# Minibinder variants against a Crenobacter DUF2513 domain-containing protein

Target sequence: MPHDESLVFQILHLMGRGTSPTLEERSLIRSVSESTGREYSPDDIERHLGYMLEHGLIKRSQIGNGRPRLQLGWAGYDYLDDN

Starting 72-residue minibinder: MPKSLTERIREHAKKVVEENKGKSKEEILLLVVEELRKAGFDIEEIKNKLFLILQDNHGLNFDPSEFLALVA

Co-folded model of the target and the binder:
């Protein structure tokens, strides 16, 4: 239930610096786990992605090969600009 | 107040899209990138935001790999 704002920012920051405009969800979870020194379980990261989807920080994209992909939403860009 | 970075990108993209209706989305993207380069933007810094602008503001949707190849 509670979300970790530090994790939220780290996910957004990683996505904003990404070389691709979209990322596959599994690849994103792995990258976040690695960049945070495995402090967060994949389940915790996935739960935070759900929170972030709900609040428009990120969005689902189906463009490409049809696998679920994620990209920053406008609220996500606003969050990064403000911090 | 000065226009935000995002709004400046939007204005350049809008100008190019409107001037080049009827061309392929790939050609429009190349022209937008050239316009932004001329205006002094670092494409690597802004490409993911540009992807979202073209998608949301103009209905121009790209495969991510195709987009990356075209803006490289």
């Amino acid at each position: 239930m509670p979300h970790d704002e530090s994790l939220v920012f780290q996910i957004l920051h990683l996505m904003g610096r990404g070389t691709s405009p979209t990322l596959e969800e599994r690849s994103l979870i792995r990258s976040v786990s690695e960049s945070t020194g495995r402090e967060y379980s994949p389940d915790d990261i996935e739960r935070h992605l759900g929170y972030m989807l709900e609040h428009g920080l990120i969005k689902r994209s189906q463009i490409g090969n049809g696998r679920p992909r994620l990209q920053l939403g406008w609220a996500g860009y606003d969050y990064l600009d403000d911090n | 107040m000065p226009k935000s970075l995002t709004e400046r990108i939007r204005e350049h993209a809008k100008k190019v899209v409107e001037e080049n209706k009827g061309k392929s989305k790939e050609e429009i993207l190349l022209l937008v990138v050239e316009e932004l380069r001329k205006a002094g933007f670092d494409i690597e810094e802004i490409k993911n935001k540009l992807f979202l602008i073209l998608q949301d503001n103009h209905g121009l949707n790209f495969d991510p790999s195709e987009f990356l190849a075209l803006v490289a």

The site on the target comprised a helical face (W74, Y77, D78 and D81), strand residues (K59, Q71 and L72), and loop residues (G18 to T22, R69 and G73). Every structure and binding outcome here was computed, and none was measured. Each design carried one edit to the incumbent, the best design up to that point, and was compared with it.

## The helical face and the T22 edge

The K49E design was expected to bind the target far more weakly than the starting incumbent. Binder K49, on helix 3, had rested against target W74 and Y77, with its backbone hydrogen-bonded to Y77. The glutamate variant could not be placed reliably, but its negative charge was plausibly unwelcome near target D81.

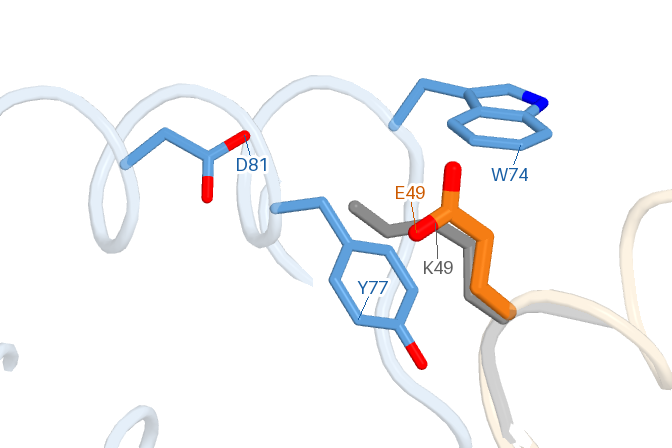
K49E overlaid on the earlier design's pose near target W74, Y77 and D81, with the old side chain in gray, the new one in orange and target residues in blue. In every panel, a dashed line is a polar contact in that particular model; the text counts only contacts that most of the models share.

Under P64M, the modelled interface became weaker. Binder P64, on helix 4, had sat against target P21, T22 and I63. With methionine the binding arrangement was uncertain; a long, flexible, nonpolar side chain may have suited this edge less well than the compact ring.

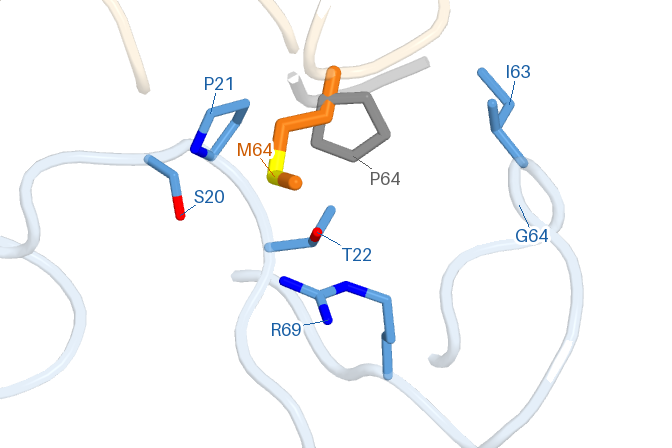
P64M beside target P21, T22, I63 and R69.

The predicted effect of K49R was improved target engagement, and this design became the incumbent. Binder R49 kept the packing and backbone hydrogen bond with target Y77, gave up contact with W74, and formed a salt bridge with D81. Binder D56 also gained packing against target W74. Together with K49E, this suggested that the position favored a positive charge, with arginine's broad guanidinium group reaching the aspartate better than lysine did.

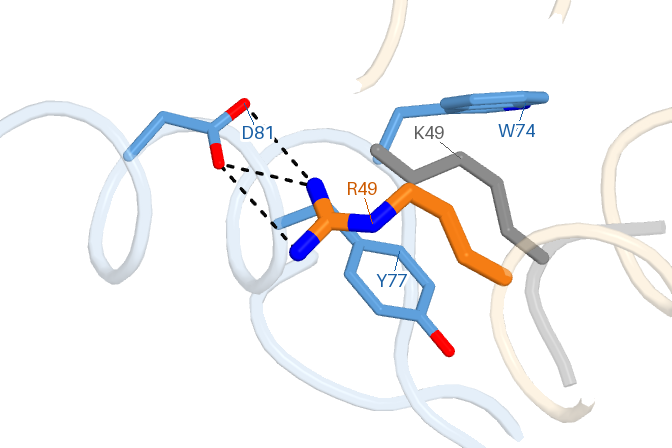
K49R beside target W74, Y77 and D81.

## Helix 4 beside target P21

The F67G design's computed affinity was far lower than the incumbent's. Binder F67 had only grazed target P21, yet the glycine variant had no dependable binding arrangement. So small a contact did not explain the loss. The ring may have supported the binder's own fold, and glycine also tends to destabilize helices.

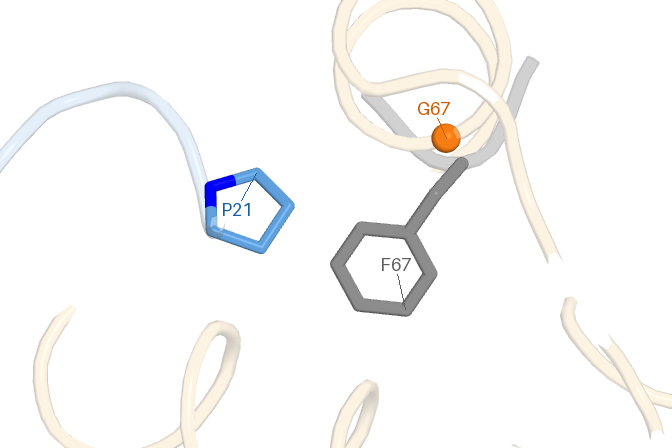
F67G beside target P21.

Introducing F67M decreased predicted affinity, though less severely. Binder M67 made no consistent target contact, and binder K47 lost a hydrogen bond to the backbone of target T19. Methionine may have replaced part of the ring's hydrophobic bulk where glycine replaced none. F67 was retained.

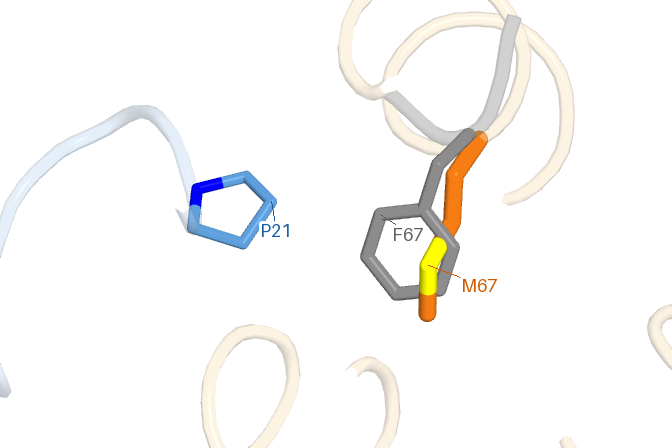
F67M beside target P21.

## Helix 3 across the site

With L52V, the binder was expected to hold the target far more weakly than the incumbent did. Binder L52 had nestled against target G73, W74 and Y77, whereas the valine variant could not be positioned with confidence. Valine is also hydrophobic, but it is shorter and branches next to the backbone, so it probably filled this aromatic surface poorly and suited the helix less.

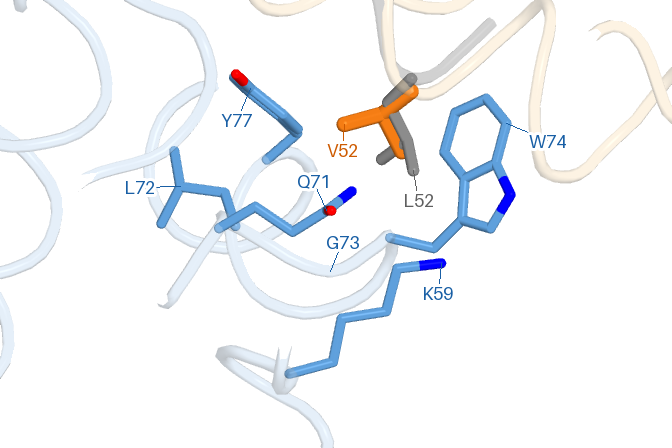
L52V among target L72, G73, W74 and Y77.

Under N48F, the predicted interface became much weaker. Binder N48 had hydrogen-bonded to the backbone of target M15, G18 and S20, touched P21, and bonded to Y77 through its own backbone. No trustworthy arrangement emerged for the variant. A phenyl ring cannot replace an amide's hydrogen bonds, and this incumbent may have depended on them.

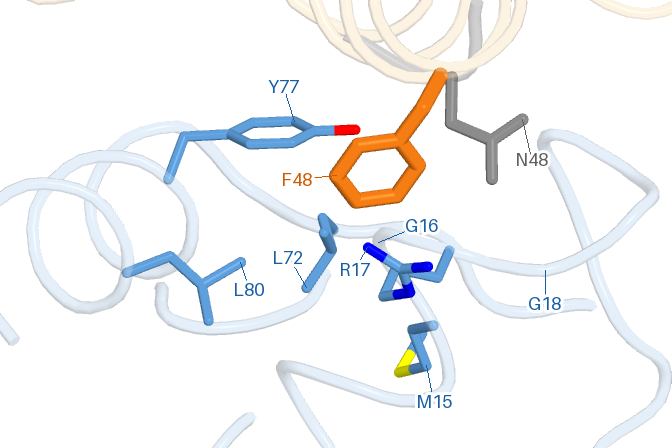
N48F overlaid on the earlier design's pose near target M15, G16, R17, G18 and Y77.

The computed effect of D56W was a large reduction in target engagement. Binder D56 had formed a salt bridge with target K59, and had both hydrogen-bonded to and leaned on W74. The variant's placement was unresolved, but losing the charge and adding a bulky ring probably both counted against it.

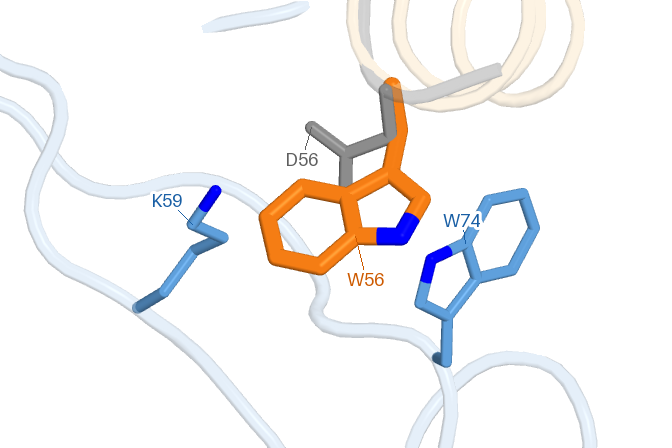
D56W beside target K59 and W74.

## The flanks at target W74 and S20

The R10I design's predicted affinity was about the same as the incumbent's. Binder R10, on helix 1, had only brushed target W74, and I10 made no lasting contact. Elsewhere, binder E45 gained a salt bridge with target R17, and binder N48 a hydrogen bond to the backbone of target G16. Binder T6 lost a hydrogen bond to target D81, while binder K47 and F51 lost packing with target T19 and T22, respectively. These shifts may have offset one another, and R10 stayed.

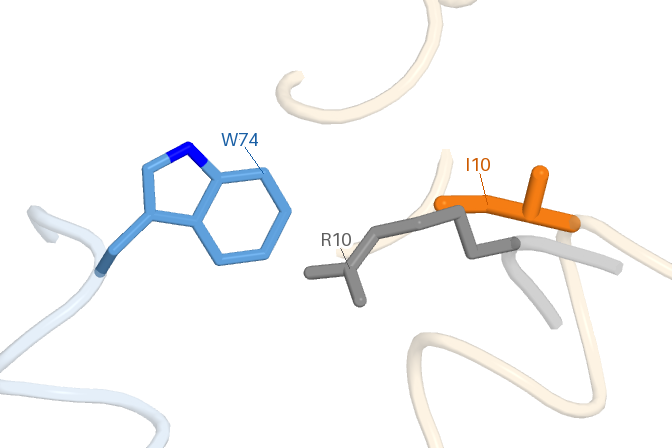
R10I beside target W74.

Introducing L68N left modelled affinity essentially unchanged. Binder L68 had lain against target S20 and P21, while N68 hydrogen-bonded to the backbone of target T19. Binder S4 and T6 gained contacts with target D81 and binder E45 paired with target R17, but binder Q55 lost its hydrogen bond to target Q71. The position appeared to accept either packing or a polar contact. The edit was not carried forward.

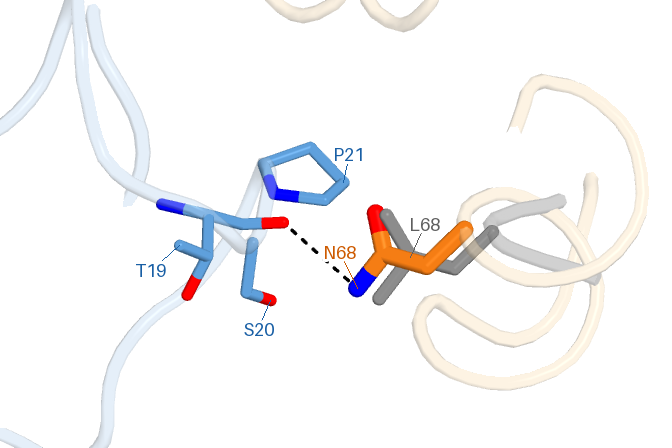
L68N beside target T19, S20 and P21.

## Target T22 and R69

The P64D design was expected to bind far more tightly than the incumbent, and it took over, carrying K49R+P64D. In the previous incumbent, binder P64 had touched only target T22. D64 packed against target P21 and T22, hydrogen-bonded to both the backbone and side chain of T22, and formed a salt bridge with R69. Binder S4 and T6 gained contacts with target D81, binder N48 swapped the backbone of target S20 for that of G16, and binder K47 lost its bond to target T19. The likely reason for the gain was that a short carboxylate satisfied polar partners that neither proline nor methionine could.

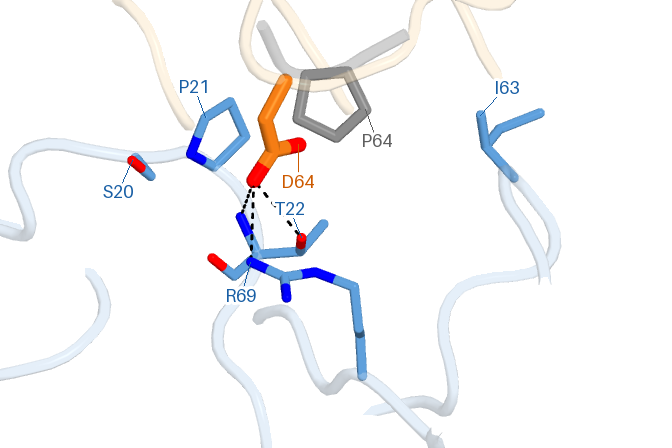
P64D beside target P21, T22 and R69.

Under D64S, the computed interface became far weaker. Binder S64 still touched target P21 and hydrogen-bonded to T22, but lost the packing on T22, the bond to its backbone and the R69 salt bridge. Binder T6 also lost its backbone bond to target D81, although binder N48 regained target S20. A small polar side chain was apparently not enough, which pointed to the carboxylate's charge and extra hydrogen bonding. D64 remained.

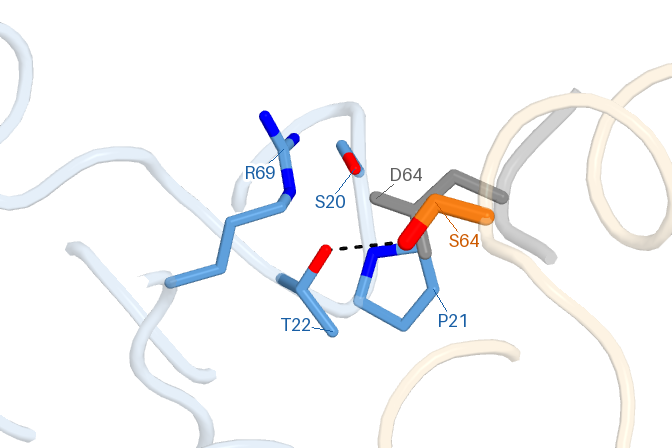
D64S beside target P21, T22 and R69.

## Helix 1 against the helical face

The modelled effect of T6L was better target engagement, making K49R+P64D+T6L the incumbent. Binder T6 had touched target W74 and hydrogen-bonded to D81 through both backbone and side chain. L6 instead spread across target W74, Y77 and D78. Binder L5 replaced S4 against target D81, and binder N48 shifted its bonds from the backbone of target M15 and G16 to that of T19 and S20. Covering the aromatic face seemed to be worth more than threonine's polar contacts.

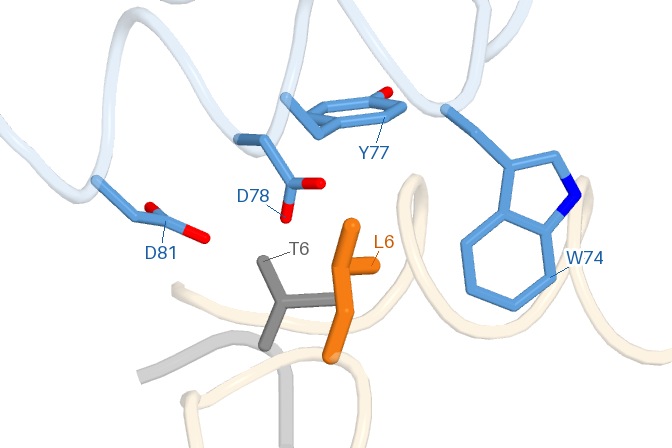
T6L beside target W74, Y77, D78 and D81.

The L5A design's predicted affinity was lower than the incumbent's. Binder L5 had rested on target D81, whereas A5 had no stable contact, and binder L6 lost its packing against target Y77. The larger side chain may therefore have helped to seat its neighbor as well as touching the target itself.

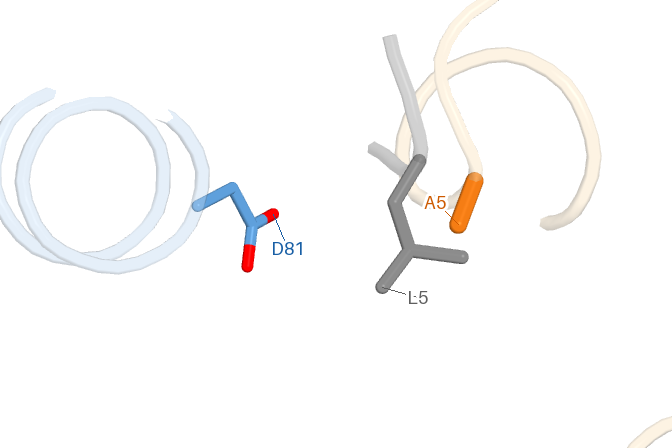
L5A beside target D81.

## The T19 loop and the W74 rim

Introducing K47R left computed affinity about where it was. Both lysine and arginine at this binder position only skimmed target T19. Unlike R49, the new arginine found no acidic partner on the target, which probably explained why the same exchange achieved little here. K47 was kept.

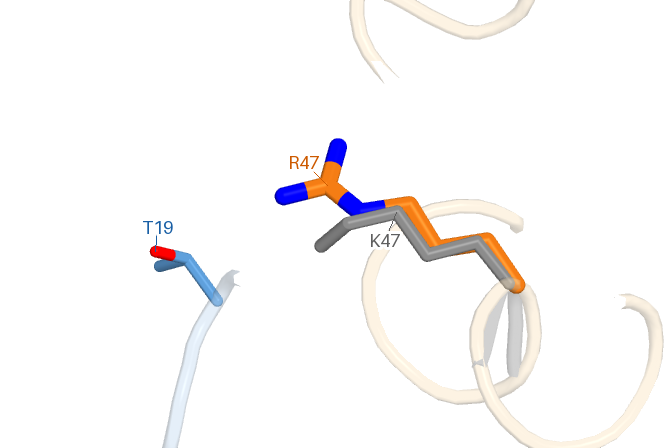
K47R beside target T19.

The R10Y design was expected to bind about as tightly as the incumbent. Binder R10 by now lay against target W74, and Y10 did likewise, while binder I53 lost its contact with that tryptophan. Tyrosine seemed to redistribute packing without adding to it, and the edit was not adopted.

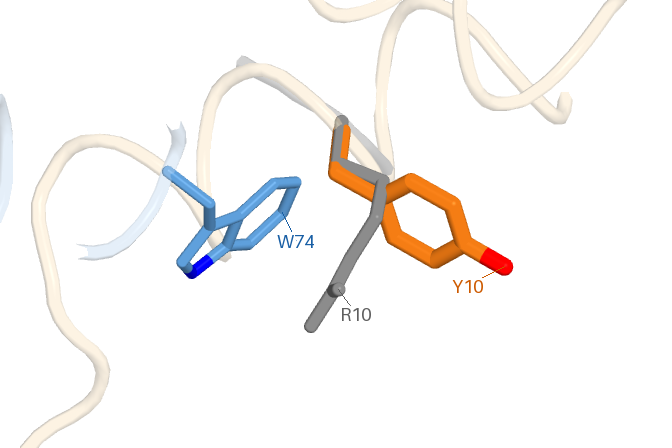
R10Y beside target W74.

Under N48F, this time made on K49R+P64D+T6L, the predicted interface became neither clearly stronger nor weaker, and the incumbent stood. Binder N48 had hydrogen-bonded to the backbone of target G18, T19 and S20 and, through its own backbone, to Y77. F48 lost these bonds and lay against target T19, S20 and P21, while binder F67 lost contact with target P21. The contrast with the earlier N48F design suggested that firmer anchoring elsewhere let the binder tolerate the ring, although the contributions of P64D and T6L to that tolerance were not separated.

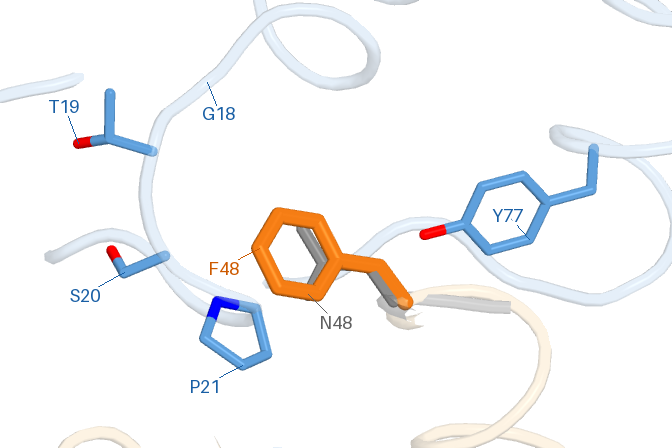
N48F beside target G18, T19, S20, P21 and Y77.

## The whole interface

The best design overall was K49R+P64D+T6L. It was predicted to bind far better than the start, and its interface was modelled with confidence.

Its sequence: MPKSLLERIREHAKKVVEENKGKSKEEILLLVVEELRKAGFDIEEIKNRLFLILQDNHGLNFDDSEFLALVA

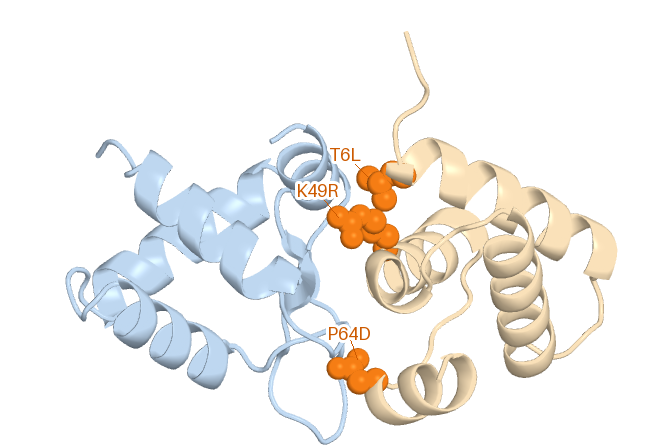
The whole final complex, with the target in pale blue, the binder in pale orange and side chains that differ from the start as orange spheres.

The predictions favored a binder that covered target W74 and Y77 with hydrophobic side chains, notably leucines at binder positions 6 and 52, supported by L5. Around that patch they favored matched charges: binder R49 with target D81, binder D56 with target K59, and binder D64 with target R69, where the aspartate also hydrogen-bonded to T22. Phenylalanine was preferred at binder position 67 despite its modest contact. Asparagine was the safer choice at 48, since phenylalanine was tolerated there in only one background. Binder positions 10, 47 and 68 accepted the alternatives tried.

The predictions disfavored a negative charge at binder position 49, smaller side chains at 5, 52 or 67, a bulky aromatic at 56, and proline, methionine or serine in place of aspartate at 64.